A minibinder against a DUF6911 family protein

The starting design is a 64-residue minibinder that lies along a strand of its target, a DUF6911 family protein from Burkholderiaceae. Every structure and outcome here is predicted by computation, and none comes from a binding experiment.

Target: MDWLNRFFNESGVVEVTQLRLGEILKNVVRVKAASKHTGEPSFFSSEEASCEQIEQWIRRVFEFGGSITLTAAVREDVDRLLLGNLLAMYSHPGEYRLIYDPVTSLAEKTARREWWEPGDEPFRGTTKFLDHDWDDRTVCRDMTVALQMFRDFYENHDLTEASIQQTRSVWDRKPR

Starting design: MTLKEVKRYPLVRLAYSSVLDYLYDNDINYRIVFRPKAVYIVFIKDGYLYIVKIQPAKDEVPLN

The two are predicted to dock like this:
Amino acid sequence: MDWLNRFFNESGVVEVTQLRLGEILKNVVRVKAASKHTGEPSFFSSEEASCEQIEQWIRRVFEFGGSITLTAAVREDVDRLLLGNLLAMYSHPGEYRLIYDPVTSLAEKTARREWWEPGDEPFRGTTKFLDHDWDDRTVCRDMTVALQMFRDFYENHDLTEASIQQTRSVWDRKPR
Amino acid sequence: MTLKEVKRYPLVRLAYSSVLDYLYDNDINYRIVFRPKAVYIVFIKDGYLYIVKIQPAKDEVPLN
Repeated sequence: MDWLNRFFNESGVVEVTQLRLGEILKNVVRVKAASKHTGEPSFFSSEEASCEQIEQWIRRVFEFGGSITLTAAVREDVDRLLLGNLLAMYSHPGEYRLIYDPVTSLAEKTARREWWEPGDEPFRGTTKFLDHDWDDRTVCRDMTVALQMFRDFYENHDLTEASIQQTRSVWDRKPR
Repeated sequence: MTLKEVKRYPLVRLAYSSVLDYLYDNDINYRIVFRPKAVYIVFIKDGYLYIVKIQPAKDEVPLN
């Protein structure tokens, strides 16, 4: 990247920020949530949400349907780019899917993960979810899984290893 | 900036295409983010996250 800095930095056209992946400080957790309720969506967006507010929205989204997304992002001059790790819940009443999209997915598409039920249960069919058919083993019906993963993500700005072990890459071959 | 606006500023256009050519020639995955005053090209290489901000120079005049 040295040639880019030399030629374009002097003109003021290009500014390059370089961050070591292991030293990136993700100092903002942004919440965006929407729930279905009586035919009208309700919406929440905050960069200062408490863990209790997030848990309240998870329960609401699980009960009525909707979504909640956390983004752990770097707050800098480019801060509104929302570069960072992402955890999302997409829900119908009583059932949902979890998607984890770490910043490393920019380099490795296989880094994007989805929750997968524990054990080696065989394929049992699909569930229609957000206008697509999904393997039913990726559909969670236990709200406590979402509560635990979102708390871990909120506290650590990333999933813990234990939480990652409950997921599989979206690019992996599905087991039979 | 929109992609149309990028093409109207000669130095912005040159920087934008040069960065993308570099990334393509090196098989580096990237993401482009268009914002009102700049375009950002974001990628990971050698354990680093790079954020390349491209915007018109203060005195740069757009083409028609």

The binder's third strand and its flanking loops pair with the target through backbone hydrogen bonds, joining binder G47, L49, I51, K53 and Q55 to target L21, L19, T17, E15 and V13, respectively. On one side of this pairing, the binder's second helix covers target M1, W3, L4, F7, F8 and V13. On the other, its first two strands meet target L81, L83, L106 and their neighbours.

Each step makes several substitutions in the parent sequence, the best design up to that point, and is compared with it. Substitutions are carried forward only when the variant is superior. Target residues are always labelled as such; all others belong to the binder.

Step 1. R31K, V42L and V61E leave the design level with the parent sequence by the score. K31 in the first strand rests on target L106, as the arginine does, and L42 in the second keeps the valine's contact with target L83. Loop position 61 has no lasting partner in either form. The conservative strand substitutions appear to preserve what this interface uses.

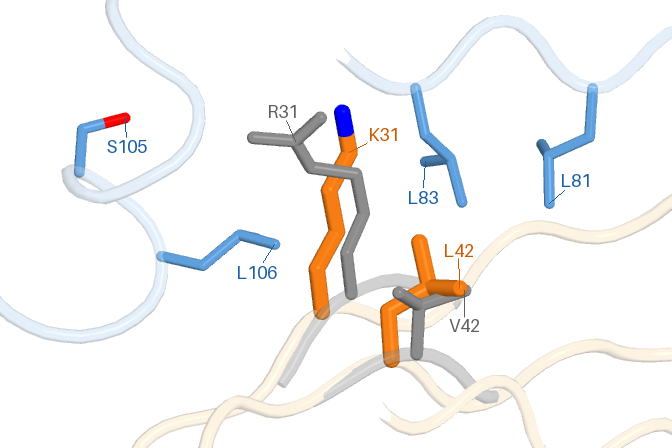
V42L and R31K near target L81, L83, S105 and L106, with old side chains gray, new ones orange and target residues blue. Each close-up shows one of several predicted models, with close polar atoms joined by dashes; the text goes by what most predictions agree on, which may be fewer bonds.

Step 2. With V52T, K53E and Q55E, the design is far inferior by the score. In the parent sequence, V52 lies against target L4 and V16, while K53 and Q55 pair with the target backbone. The variant cannot be placed reliably, so its contacts are unknown. A hydroxyl in a nonpolar site and new negative charges near target E15 are both plausible causes.

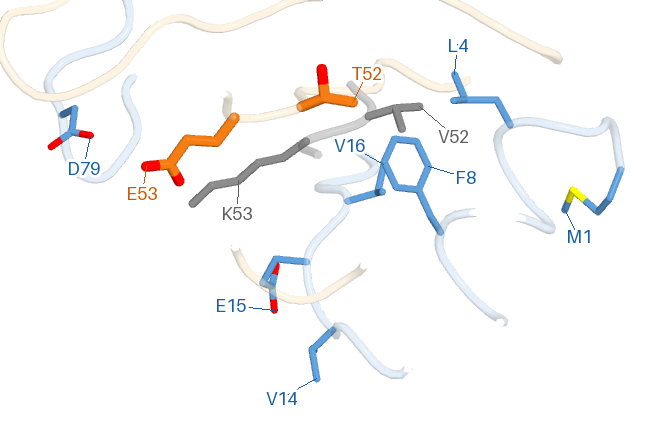
V52T and K53E, with target L4, F8, V14, E15 and V16.

Step 3. V12A, A15S and A57V give a variant that is inferior by the score. In the helix, position 15 loses target F8 and position 12 its slight contact with target V13; loop position 57 no longer grazes target S11 and V13. The binder shifts, gaining a salt bridge from R8 to target E15 but giving up contacts with target M1 and W3. A less hydrophobic helix face may seat less well.

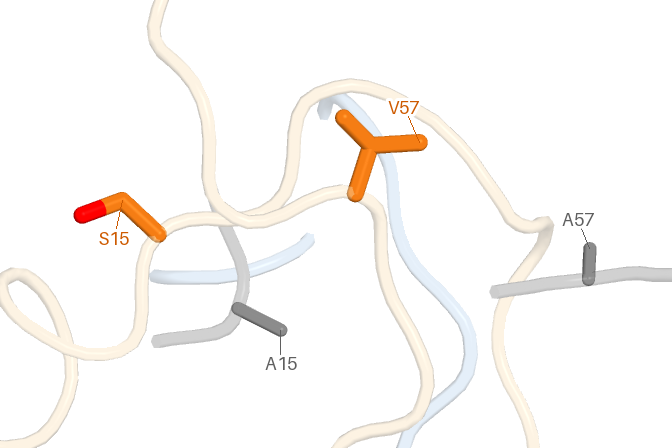
A57V and A15S, with the old binder laid onto the new pose and no target residue near enough to draw.

Step 4. The combination L11R, R31M and L49Q is inferior by the score. R11 only brushes target V13, where leucine sits firmly. Q49 keeps the strand hydrogen bond but loses the leucine's packing against target L19 and I24, while M31 still meets target L106. Helix contacts with target F8 and W3 also go. Placing polar groups at two nonpolar sites is the likely cost.

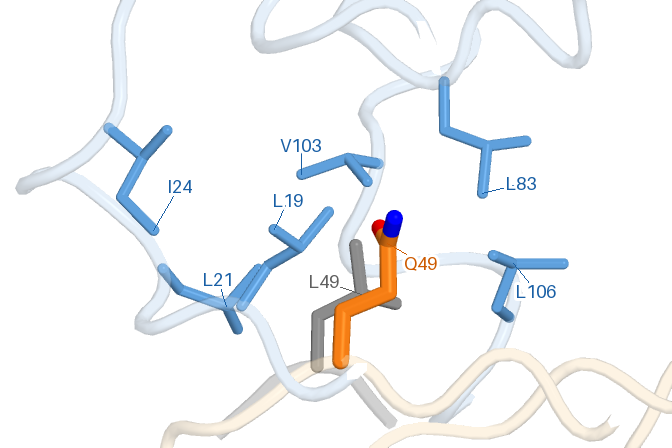
L49Q among target L19, L21, I24, L83, V103 and L106.

Step 5. A15M, R35Q and F43V prove inferior by the score. M15 reaches target V13 and V14 in place of target F8, and second-strand position 43 trades target M1 for target W3. Position 35, previously just within reach of target R80, now meets target L81. The helix exchanges several other partners, which suggests that the long methionine, the smaller valine or both disturb its seating.

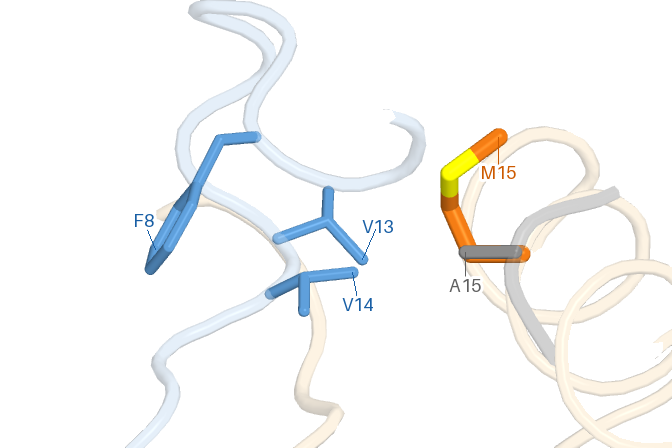
A15M beside target F8, V13 and V14.

Step 6. After A15V, I51K and Q55V, the score is essentially unchanged. V15 retains target F8 and adds target V13 and V14, and V55 also leans on target V13. K51 keeps its backbone bond and its contact with target L83, adding packing against target T17 and L81 and a salt bridge to target D79. Lysine's hydrocarbon stem can apparently stand in for isoleucine, but the extra contacts bring no net gain.

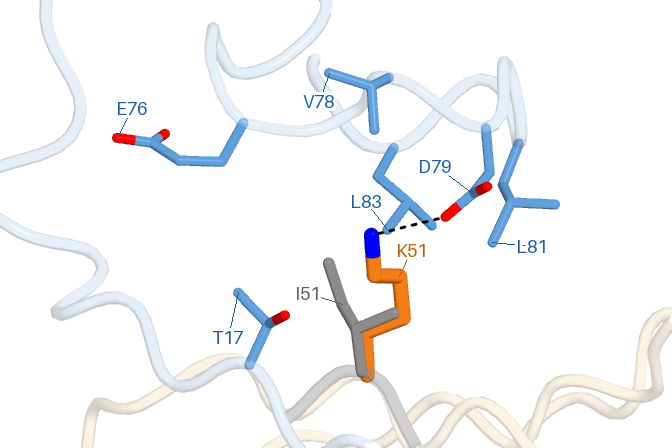
I51K with target T17, D79, L81 and L83.

Step 7. L14I, V42I and Y48D score on a par with the parent sequence. I14 keeps target F8 but loses target F7, and I42 stays on target L83. In the third strand, Y48 lies along target Q18, L19 and R20 and hydrogen bonds to the last. D48 instead forms a hydrogen bond to target Q18 and a salt bridge to target R20, which may offset the missing ring.

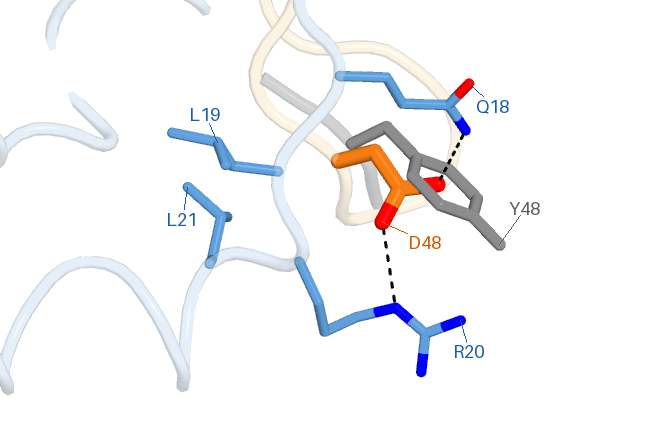
Y48D opposite target Q18, L19, R20 and L21.

Step 8. The pair V33F and V52I is superior by the score, and the variant becomes the parent sequence. F33 spans target L81 and L83, where valine reaches only the former. I52 keeps target L4 and V16 and adds target M1, while N29 gains packing against target A107. Both substitutions enlarge a nonpolar side chain facing nonpolar partners, so better filling is a reasonable explanation, though their shares cannot be separated.

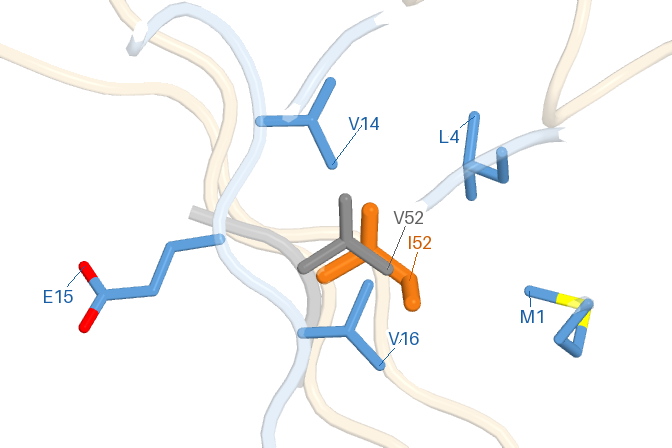
V52I among target M1, L4, V14, E15 and V16.

Step 9. With V19I, N29Q and Q55R, the design is superior by the score, and all three enter the parent sequence. I19 stays on target L4. Q29 gives up a hydrogen bond to the backbone of target A107 and lies against target E108. R55 keeps its strand pairing and adds a hydrogen bond to the backbone of target G12. Elsewhere, R31 gains target A107 and K109, F33 moves from target L83 to target L106, and V42 leaves target L83. The benefit may come partly from this closer engagement of the helix around target L106.

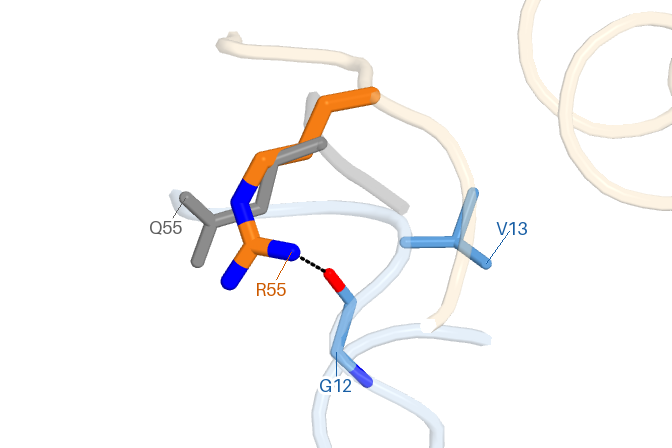
Q55R beside target G12 and V13.

Step 10. V42L and I54L together are inferior by the score. V42 now lies against target L106 and A107, and leucine retains only the first. L54, in the third strand, settles on target V14, whereas isoleucine merely skims target V13 and V14. F33 loses target L106. Since V42L is tolerated in step 1, either its altered surroundings or I54L could be responsible.

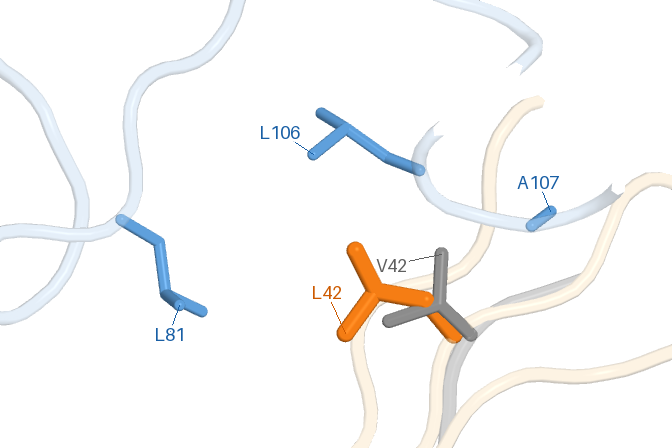
V42L with target L81, L106 and A107.

Step 11. Combining V12L with I54L makes the design inferior by the score. Both leucines firm up marginal contacts, L12 with target V13 and L54 with target V14. Across the interface, however, R31 loses target A107 and K109, along with a hydrogen bond to the backbone of target S105. Tighter packing at one end may come at the other end's expense.

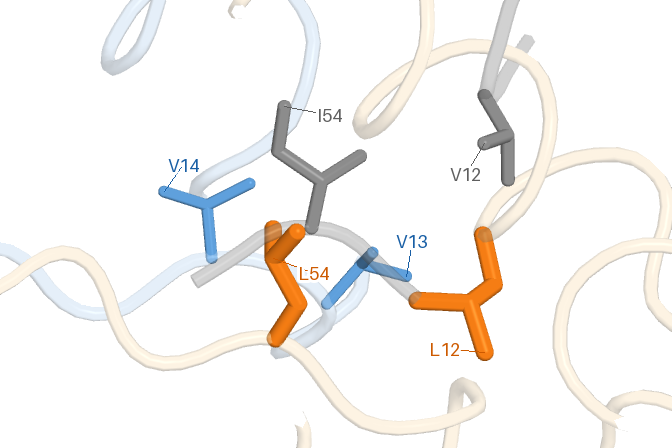
I54L and V12L near target V13 and V14.

Step 12. The variant carrying I54L and P56K is inferior by the score. L54 again meets target V14, and loop position 56 finds no stable partner as proline or lysine. K37 picks up target V78 and D79, but R31 loses target A107 and K109, and F33 moves from target L106 to target L83. I54L is the common factor in steps 10 to 12 and thus a suspect, although it is not tested alone.

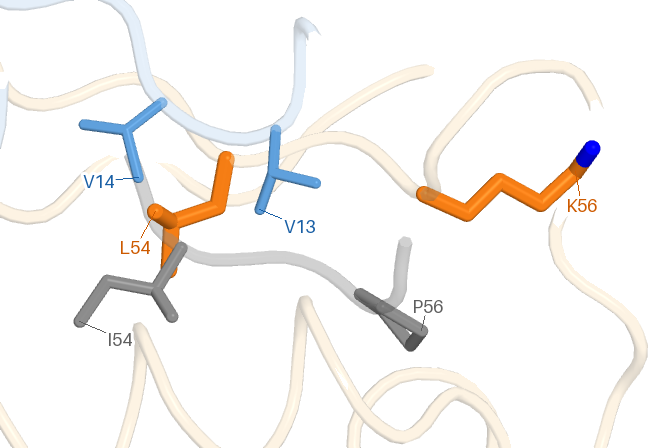
I54L and P56K, with target V13 and V14.

Step 13. S18R and I51A make no appreciable difference to the score. Helix position 18 exchanges target W3 for target F8. A51 keeps both the backbone bond to target T17 and the contact with target L83. Taken with step 6, this suggests that position 51 contributes mainly through its backbone.

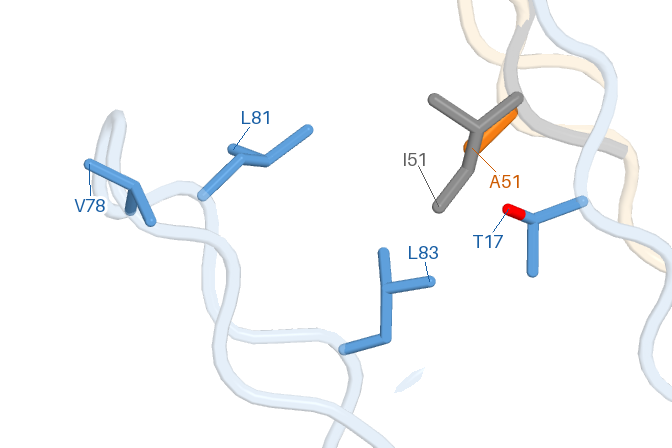
I51A near target T17, V78, L81 and L83.

Step 14. R35Q, V42A and L49M yield a design that is far inferior by the score. Q35 keeps target D79 while removing a positive charge near target R80, and M49 adds contacts with target I24, L83 and L106. A42, however, loses target L106 and A107 and hardly reaches target L83, and R31 lets go of target S105, A107 and K109. These losses probably outweigh any relief of charge repulsion.

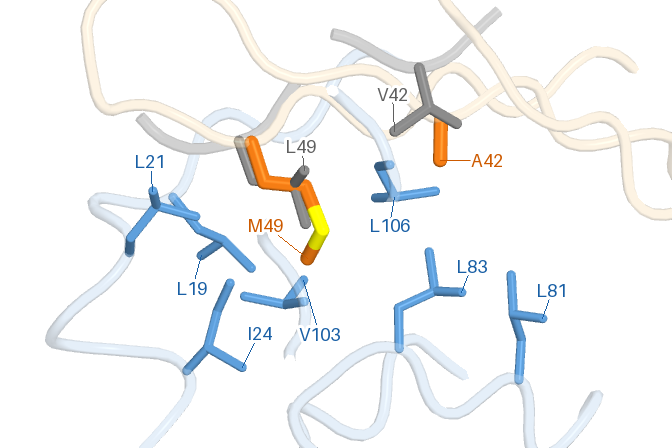
L49M and V42A among target L19, I24, L81, L83 and L106.

Step 15. With L11F and L49V, the variant is far inferior by the score. The F11 ring makes only glancing contact with target V13, the leucine's partner. V49 preserves the backbone bond to target L19 and touches target L21 and I24, while Y40 loses target V78. Both substitutions are nonpolar, so shape may matter, but the contacts do not explain so large a drop.

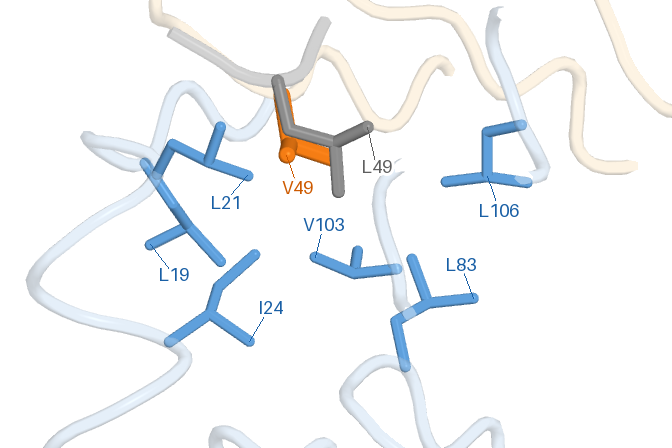
L49V with target L19, L21, I24 and L83.

Step 16. L14H and F33A leave the design far inferior by the score. H14 loses the leucine's contact with target F8. A33 scarcely reaches target L81, whereas phenylalanine bridges target L81 and L106, and R31 again parts from target S105, A107 and K109. Hydrophobic contact is removed on both sides of the paired strands, and either loss could dominate.

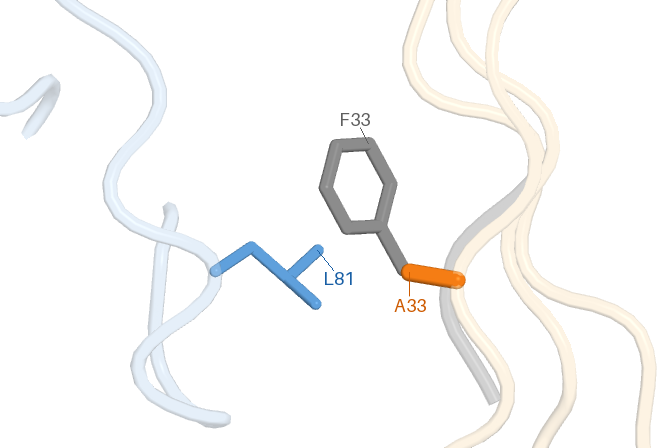
F33A beside target L81, with the old binder laid onto the new pose.

Step 17. The pair A15G and R31K is far inferior by the score. G15 has no side chain to offer target F8, and glycine tends to destabilize helices. K31 keeps target L106 but lacks the arginine's hydrogen bond to target S105 and its contacts with target A107 and K109. The binder also shifts. R31K is tolerated in step 1, where arginine lacks those extra contacts, so it may cost more here, or the glycine may be chiefly responsible.

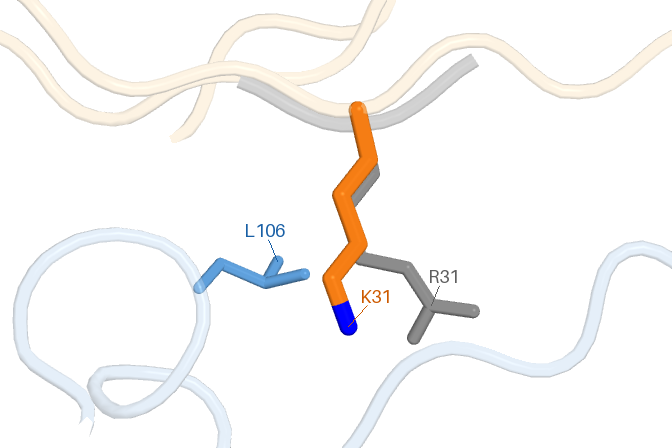
R31K beside target L106, with the old binder laid onto the new pose.

Step 18. I19V, Q29N and I52V, which restore starting residues, are far inferior by the score. V19 still touches target L4, but V52 loses it and keeps only target V16. N29 leaves target E108 and regains its hydrogen bond to target A107, while R31 loses target A107 and K109 and F33 loses target L106. F33 and R55 therefore seem to need at least one of I19, Q29 and I52 alongside them.

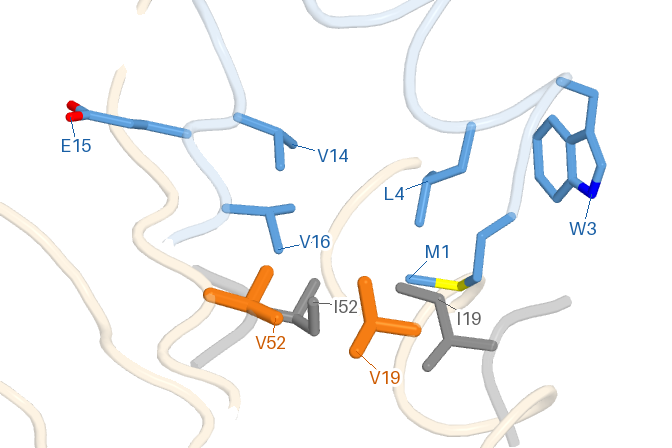
I52V and I19V with target M1, W3, L4 and V16.

Step 19. L11K and F33W are inferior by the score. K11 still lies against target V13, presumably through its methylene groups. W33 keeps target L81 but takes target L83 in place of target L106, and R31 loses target A107 and K109. The cause may be the bulkier ring, the charge beside a nonpolar patch, or both.

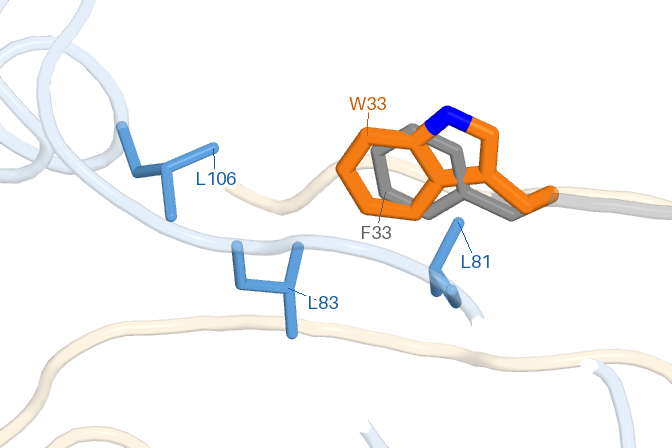
F33W among target L81, L83 and L106.

The best design overall comes from step 9 and carries V19I, N29Q, V33F, V52I and Q55R. It is far superior to the starting design by the score, and its interface is predicted with confidence.

Final design: MTLKEVKRYPLVRLAYSSILDYLYDNDIQYRIFFRPKAVYIVFIKDGYLYIIKIRPAKDEVPLN

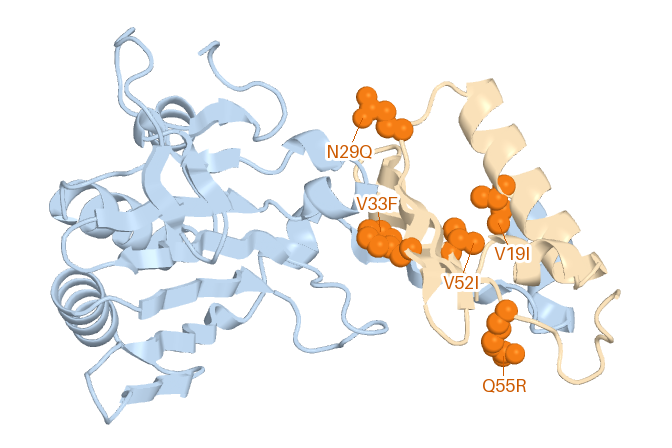
The final complex, with the target pale blue, the binder pale orange and side chains that differ from the start as orange spheres.

The predictions favor a binder that pairs its backbone with the target from target V13 to target L21 and supplies well-fitted nonpolar side chains on both flanks. On the helix flank, they favor leucine at 11 and 14, alanine or valine at 15 against target F8, and isoleucine at 19 and 52 against target L4. Y22, F43 and Y50 cover target M1. On the opposite flank, they favor leucine at 49, phenylalanine at 33 between target L81 and L106, a medium aliphatic residue such as valine at 42, and arginine at 31 reaching target S105, A107 and K109. Long polar residues, Q29 and R55, suit the edges. Positions 18, 48 and 51 appear more permissive and accept the charged residues tried there.

Because the substitutions come in groups, the cautions are inferences. The predictions disfavor charged or aromatic residues at 11; glycine, serine or methionine at 15; polar replacements at 14, 49 and 52; alanine at 33 or 42; tryptophan at 33; acidic residues at 53 and 55; and leucine at 54. They also give little reward for new contacts made while R31 is drawn away from the helix around target L106.